# Fitting a minibinder to a Tn3 family transposase

A tryptophan on one of the target's helices lies at the heart of this binding site, with other tryptophans and an arginine close by. The target is a Tn3 family transposase from Actinomycetes, possibly a single domain of it, and its partner is a 63-residue minibinder. Every structure and binding outcome here is predicted, not measured.

Target sequence: MAFLTDEQRRNYGTFTAVPDDGQLAGYFLLDRDARRRAMACRGARSQLGYAVQLGTVRFLGTFLDNPEDAPAEVVEYVADQLGHSPSVLAGYGAERTRWDHQNAIKDAYGYRDLKGDAWWKLARWLWDHCWSGNERPIALFDLATLHLVENKVLLPGATVLERIVTSIREHTNRKTWRTLAAQPDAAQRAALTALLPVEDSRRTSKLDRLRRSLE

Starting binder: MLRRVMRKMDKLFADHPDPTEDNWLDFYNSLSDEERKAFIEFAYIDGLDRNQKGLKAFLRRHV

Modelled complex:
């Protein structure tokens, strides 16, 4: 079952607001290794494009279709560190080199696609989380997104992740329903409901704020 | 039962991070009849066979 609105789908894996100073420092400050790798690229445009893409994947968990769509403030922050004008980025989004840079970043920093054991680990994590919580689909989607980013797994398409979340949630809800249907009285049903406390969703509350900022 | 199958899948992915069709066949053949039923229910959860060429091929040819 689809649960994402058109707006949520459009905002997935994109900048929805300008990163604040803490976020810029946390994700877009080039350490020695990142600066060295960016400066190894040939030409100012490639150097800036590489560095913008690196910060972008660190911050969003995915690359932009067009790296030039990064906010001007992000491009300026990165460009200043390299000694370039932000205007040198113009045209980078049309170059095949941007894909070579994505692959280089994945290899250098350990980003991987959602397949094989990365997919299995997400499925296991969702299963355990669905069993222990009574989260709405969008809350589970946001938690899954955070899980993937934290583990350096590139975000899949929004439709793909939506289907994974829906399928596992529906499967676990069927198991939970069978357990509750075996309960003999209302007091025991109330006790099972109490095992799904709001405290387990504290990370969800932070994620809800993040989700709203991404809208 | 499902937990036992999940632990066996953990080992499969530890040994083969991107399992081939033959790896899935060997895994499936190692399961009891009850474990196979549980595995098949789980494997047909929509989206779980995506980006899993070996699993997809196994399911099409042997299930």
């Amino acid at each position: 079952m689809a649960f994402l609105t058109d707006e949520q789908r459009r905002n997935y894996g994109t900048f929805t607001a300008v990163p604040d100073d803490g976020q810029l420092a946390g994700y877009f400050l080039l350490d020695r290794d990142a600066r060295r790798r960016a400066m190894a690229c040939r030409g100012a445009r490639s150097q800036l494009g590489y560095a913008v893409q690196l910060g972008t994947v660190r911050f969003l968990g995915t690359f932009l279709d067009n790296p030039e769509d990064a906010p001007a403030e992000v491009v300026e922050y990165v460009a200043d560190q390299l000694g370039h004008s932000p205007s040198v980025l113009a045209g980078y989004g049309a170059e095949r080199t941007r894909w070579d840079h994505q692959n280089a970043i994945k290899d250098a920093y350990g980003y991987r696609d959602l397949k094989g054991d990365a997919w299995w680990k997400l499925a296991r994590w969702l299963w355990d989380h669905c069993w222990s919580g009574n989260e709405r689909p969008i809350a589970l989607f946001d938690l899954a997104t955070l899980h993937l980013v934290e583990n350096k797994v590139l975000l899949p398409g929004a439709t793909v992740l939506e289907r994974i979340v829906t399928s596992i949630r529906e499967h676990t809800n069927r198991k939970t329903w069978r357990t509750l249907a075996a309960q003999p009285d209302a007091a025991q049903r109330a006790a099972l409901t109490a095992l799904l406390p709001v405290e387990d969703s504290r990370r969800t509350s932070k994620l809800d704020r993040l989700r709203r900022s991404l809208e | 039962m499902l937990r036992r199958v999940m632990r066996k899948m953990d080992k499969l992915f530890a040994d083969h991070p991107d399992p081939t069709e033959d790896n899935w066949l060997d895994f499936y053949n190692s399961l009891s009849d009850e474990e196979r039923k549980a595995f098949i229910e789980f494997a047909y959860i929509d989206g779980l066979d995506r980006n899993q060429k070996g699993l997809k091929a196994f399911l099409r040819r042997h299930v």

All residues numbered above 100 are the target's, and the rest named here are the binder's. Initially, Met6, Met9, Asp10 and Phe13 on the binder's first helix surround target Trp120, joined by Phe42 from the third helix. Each mutant is built on the working design, the best so far, and is set aside unless it improves on it.

## L2Q, M9F and N51Y

How do L2Q, M9F and N51Y affect the favourability of binding? It is predicted to go down. Leu2 normally rests against Trp127 and Met9 against Trp120, while loop residue Asn51 grazes Leu114 through Gly116. The mutant has no reliable pose, so the cause is unclear.

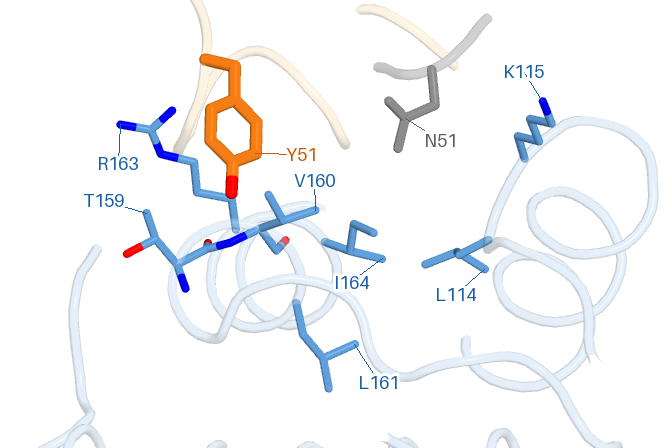
N51Y on the earlier pose, with the old side chain gray, the new one orange and target residues, including Leu114, Lys115 and Arg163, blue. The close-ups each come from a single predicted structure, whose polar contacts are dashed; some don't hold up in repeat predictions, and the text doesn't count them.

## R3E, D46F and R50Q

Do R3E, D46F and R50Q enhance affinity? Yes, predicted affinity rises, and all three are kept. The binder shifts, and position 46 on the third helix trades a backbone hydrogen bond to Ser167 for packing against Trp119, Ser167 and Ile168. Losing Arg50 removes a positive charge beside Arg163, while position 3 makes no lasting contact either way. Better burial and less repulsion may both contribute.

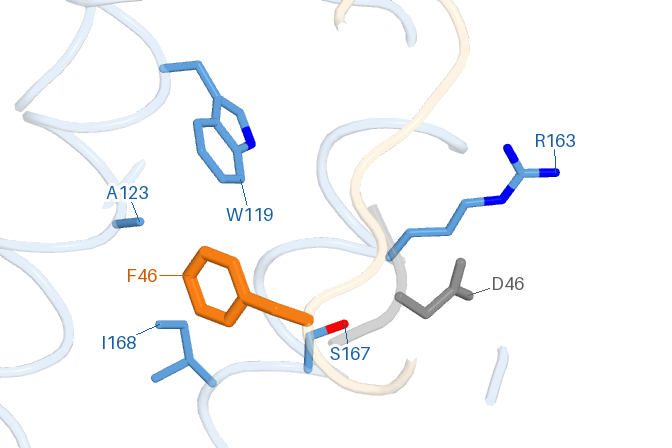
D46F beside target Trp119, Ser167 and Ile168.

## D10F, I45Y and G47S

How does the D10F, I45Y and G47S mutant compare with the working design? Its predicted affinity falls far short. Asp10 hydrogen-bonds to Trp120 and forms a salt bridge with Arg124, and phenylalanine can replace neither interaction. Ile45 has a backbone hydrogen bond to Ser167 and Gly47 has no stable partner, but their replacements may share the blame.

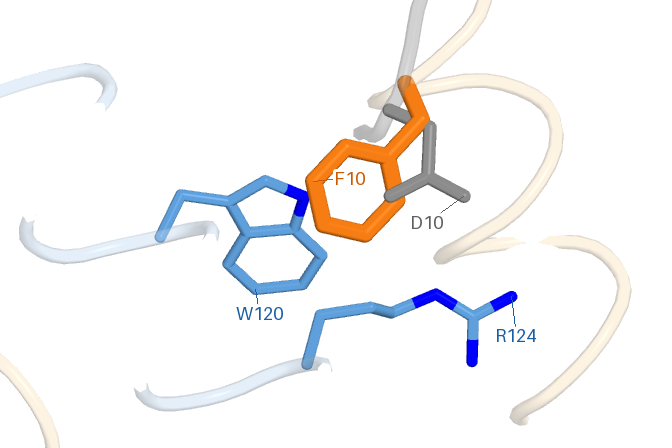
D10F on the earlier pose, near target Trp120 and Arg124.

## M6W, D18N and I45R

Would M6W, D18N and I45R strengthen the binder's grip? No, the modelled grip weakens. Flexible Met6 fits among Trp120, Arg124 and Trp127, where a rigid tryptophan may be too bulky. I45R adds a charge near Ser167, while loop residue Asp18 only brushes Gly116.

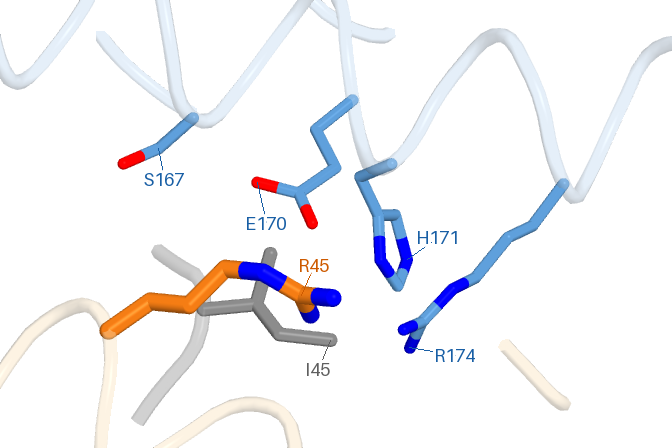
I45R on the earlier pose, near target Ser167, His171 and Arg174.

## P17Y, Y44H and Q50A

What do P17Y, Y44H and Q50A do to binding? It is predicted to become more favourable, so they carry forward. Loop residue Tyr17 keeps proline's backbone hydrogen bond with Asp117 and adds packing against Arg112 and Asp117. That may explain the gain, since positions 44 and 50 have no steady target contact before or after.

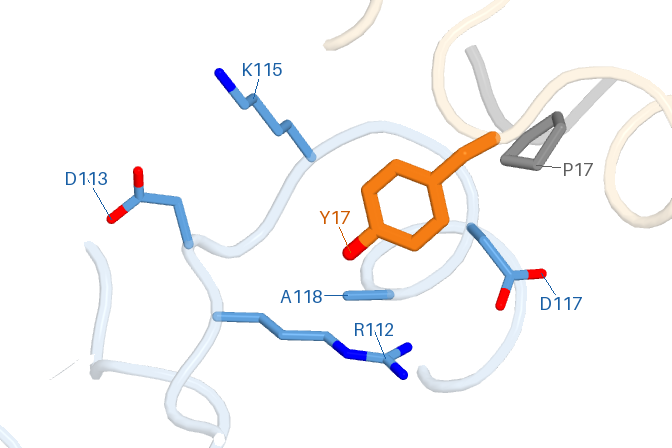
P17Y beside target Arg112 and Asp117.

## L2S, F13V and L48I

Does the L2S, F13V and L48I mutant show enhanced affinity? No, computed affinity is greatly diminished. Phe13 covers Gly116, Asp117 and Trp120, Leu2 meets Trp127, and Leu48 skims Trp119. Shrinking both first-helix residues probably strips away useful nonpolar surface.

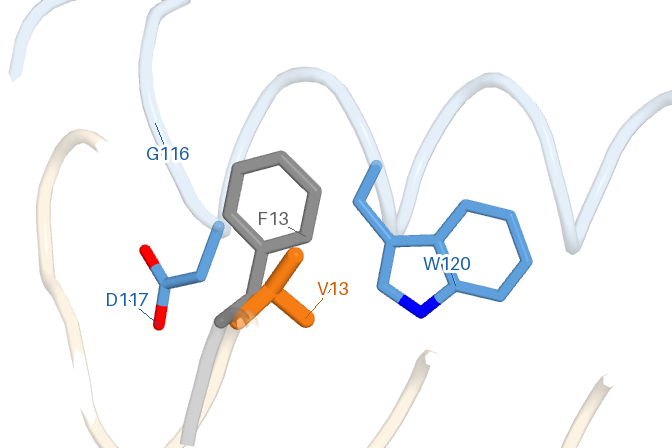
F13V beside target Gly116, Asp117 and Trp120.

## D10R, Y17P, F46N and Q52L

How do D10R, Y17P, F46N and Q52L measure up? Predicted binding falls well below the working design's. Arginine puts a like charge where Asp10 pairs with Arg124, and polar asparagine replaces a ring lying against Ala123, Trp127 and Ile168. Either could hurt, though Tyr17's packing and Gln52's light contacts are also at stake.

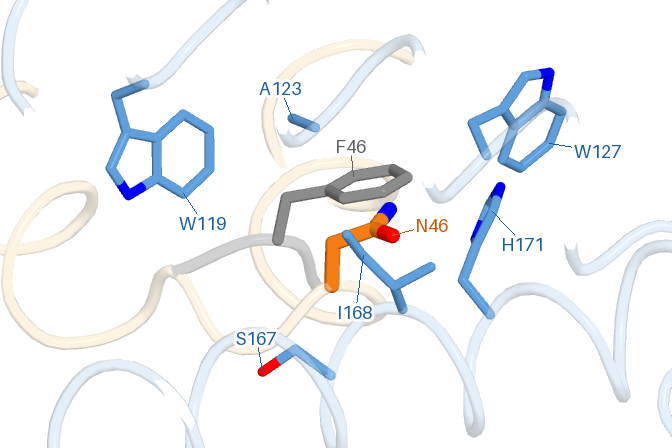
F46N on the earlier pose, near target Ala123, Trp127 and Ile168.

## F46Y

Would F46Y alone tighten the grip? No, it is expected to loosen. The ring still meets Ala123 and Ile168, but now touches Trp119 instead of Trp127. The added hydroxyl seems to suit this largely nonpolar patch poorly.

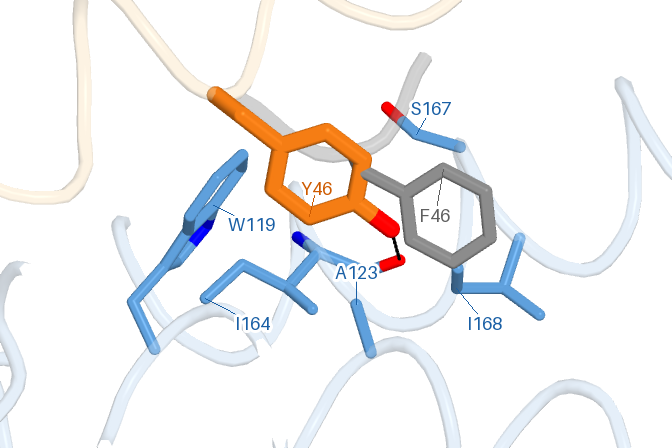
F46Y with the old binder laid onto the new pose, near target Trp119, Ala123 and Ile168.

## E3Y, M9F and D10F

How does binding respond to E3Y, M9F and D10F? Its predicted favourability drops sharply. Glu3 and Asp10 both form salt bridges with Arg124 in the working design, and this mutant removes both acids. New rings at positions 9 and 10 may also crowd Trp120.

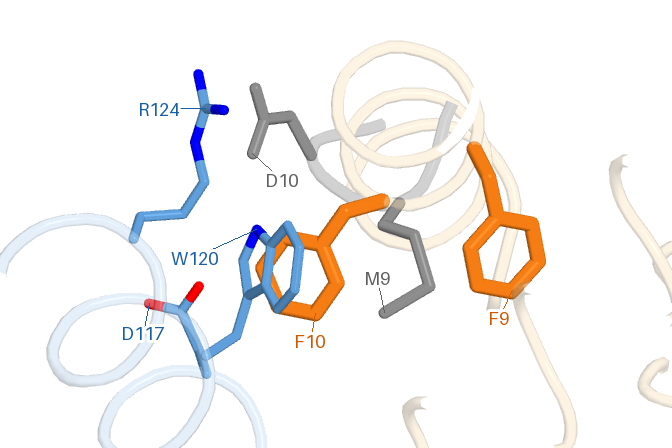
D10F and M9F on the earlier pose, near target Asp117, Trp120 and Arg124.

## N51Y

Does N51Y by itself enhance affinity? No, predicted affinity is much lower. Asn51 now sits against Trp119, and with tyrosine there the binder cannot be placed with confidence. This loop position may lack room for a large ring.

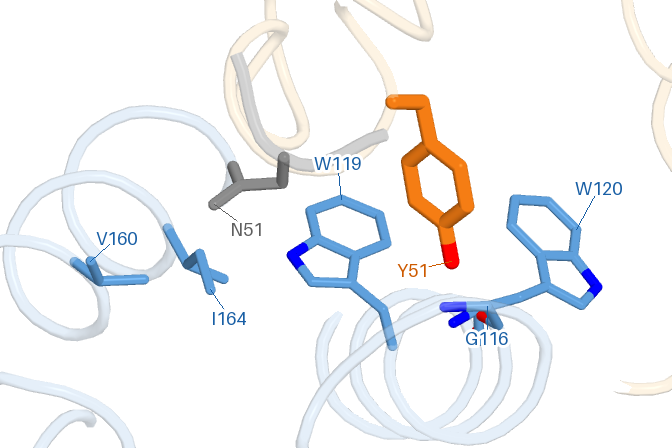
N51Y on the earlier pose, near target Trp119, Val160 and Ile164.

## M6Y, Y17E and Q52F

Where does the M6Y, Y17E and Q52F mutant stand against the working design? It trails far behind in modelled affinity. A ring again replaces Met6 among Trp120, Arg124 and Trp127, and another replaces Gln52 at the edge of Trp119. Glu17 brings a negative charge toward Asp117, so crowding and repulsion are both plausible.

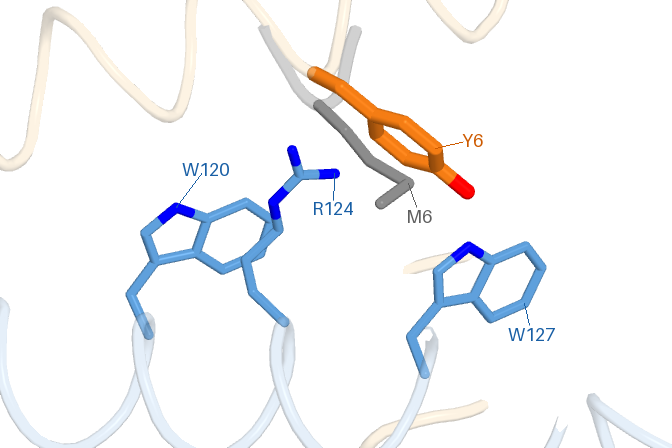
M6Y on the earlier pose, near target Trp120, Arg124 and Trp127.

## F42I

Would F42I strengthen the binder's hold? Yes, predicted binding strengthens, and Ile42 joins the working design. Both side chains reach from the third helix to Trp120, so that contact alone does not explain the gain. The smaller residue may let Phe46 settle in, as it now also touches Trp120 and Arg124 and makes a backbone hydrogen bond to Trp119.

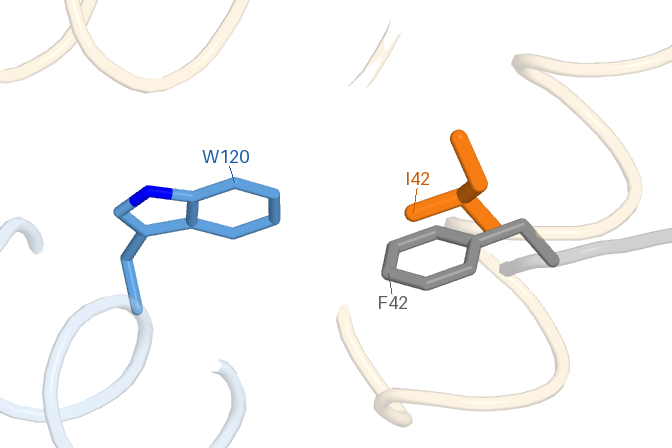
F42I beside target Trp120.

## F46L

How does F46L affect the favourability of binding? It goes down steeply in the prediction. Phe46 spans Trp120, Ala123, Arg124, Trp127 and Ile168. Leucine is also hydrophobic, so the loss suggests that this patch needs the reach and flat face of a phenyl ring.

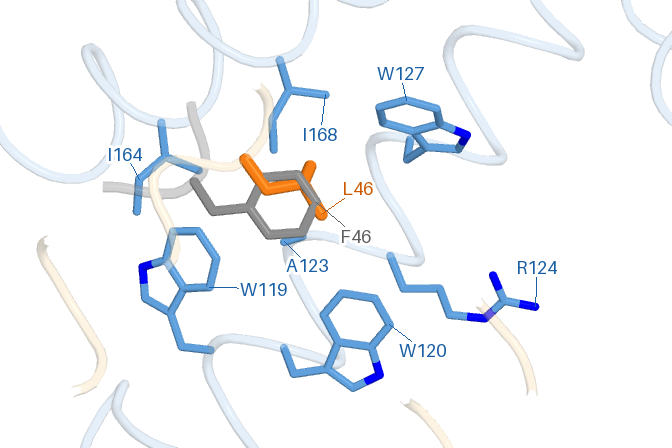
F46L among target Trp120, Ala123, Trp127 and Ile168.

## E3Y, M9V and D10K

Is affinity enhanced by E3Y, M9V and D10K? No, it is predicted to diminish greatly. Lysine probably turns Asp10's attraction to Arg124 into repulsion. Glu3 now only grazes Trp127, while valine, a poorer helix former than methionine, could add trouble beside Trp120.

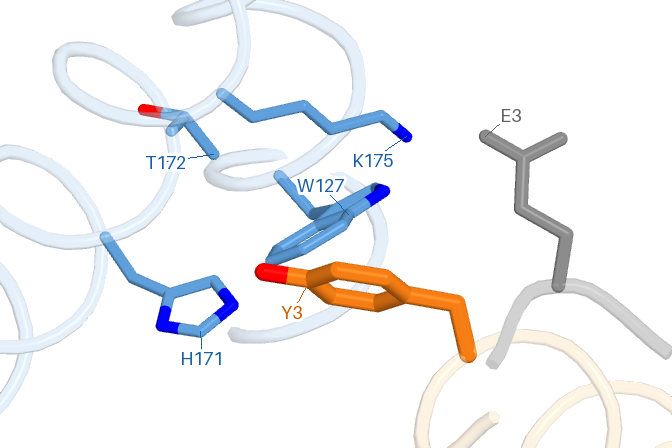
E3Y on the earlier pose, near target Trp127, His171 and Lys175.

## L2E, D10T and Q52M

How does the L2E, D10T and Q52M mutant compare? Its computed affinity falls far short of the working design's. Leu2 has no persistent contact at this stage, but threonine cannot keep Asp10's salt bridge to Arg124. Methionine likewise cannot supply Gln52's hydrogen bond to the Gly116 backbone, and either loss may matter.

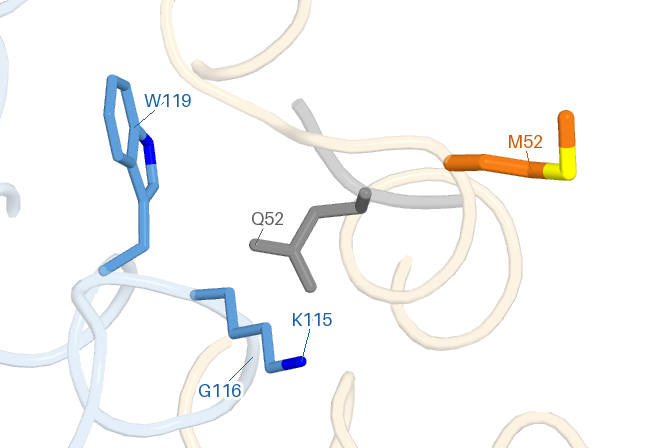
Q52M on the earlier pose, near target Lys115, Gly116 and Trp119.

## M9A, Y17P, A50R and Q52H

Would M9A, Y17P, A50R and Q52H improve the grip? Yes, the modelled grip strengthens, and all four are kept. Ala9 still touches Trp120, and Pro17 retains the packing and backbone bond with Asp117 while giving up Arg112. Arg50 finds no steady partner, and His52 loses glutamine's hydrogen bond to Gly116. These contacts do not explain the gain.

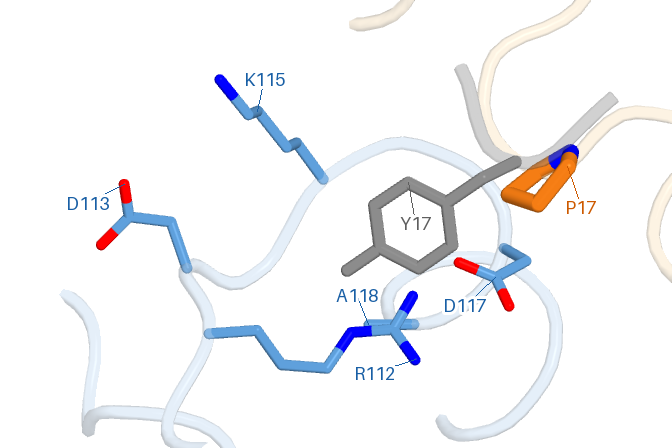
Y17P beside target Arg112 and Asp117.

## L2Q, A9E and P17D

What happens to binding with L2Q, A9E and P17D? It is predicted to become far less favourable. Glutamate puts a charge where Ala9 meets Trp120, and aspartate at position 17 would face the like charge of Asp117. Both look costlier than losing Leu2's faint contact with Trp127.

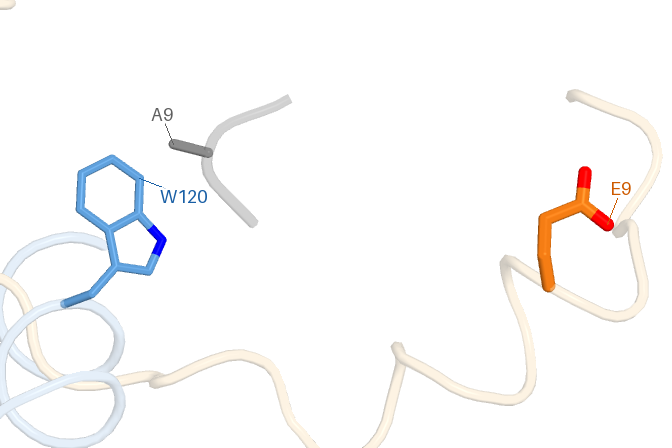
A9E on the earlier pose, near target Trp120.

## F13N, I45T, F46M and L48K

Do F13N, I45T, F46M and L48K raise affinity? No, predicted affinity drops heavily. Phe13 and Phe46 both contact Trp120, Ile45 lies against Trp127, Ile168 and His171, and Leu48 covers Trp119 and Trp120. Removing the rings and adding polar groups probably dismantles this hydrophobic cluster.

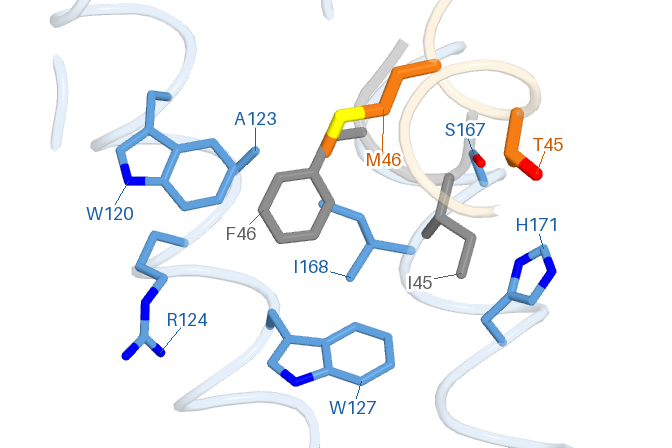
F46M and I45T on the earlier pose, near target Trp127, Ile168 and His171.

## What this target wants from a binder

The best design overall carries R3E, M9A, F42I, Y44H, D46F and Q52H, and is predicted to bind far better than the start.

Final binder: MLERVMRKADKLFADHPDPTEDNWLDFYNSLSDEERKAFIEIAHIFGLDRNHKGLKAFLRRHV

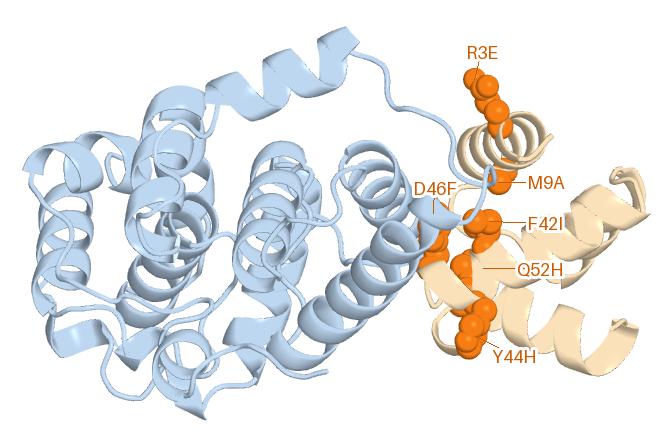
The final complex, with the target pale blue, the binder pale orange and side chains that differ from the start as orange spheres.

The predictions favour a close hydrophobic fit around target Trp119, Trp120 and Trp127. The binder supplies it with flexible Met6, aromatic Phe13 and aliphatic Ile42, Ile45 and Leu48, while a small alanine suffices at position 9. Single replacements give the clearest guidance: phenylalanine over tyrosine or leucine at 46, isoleucine over phenylalanine at 42, and asparagine over tyrosine at 51.

The favoured polar anchors are Asp10, which engages target Trp120 and Arg124, and the backbone at position 17, which bonds to target Asp117 with either proline or tyrosine in place. Combined replacements argue, less directly, against losing Asp10, shrinking Phe13, putting rings at 6 or 9, or placing acids at 9 or 17.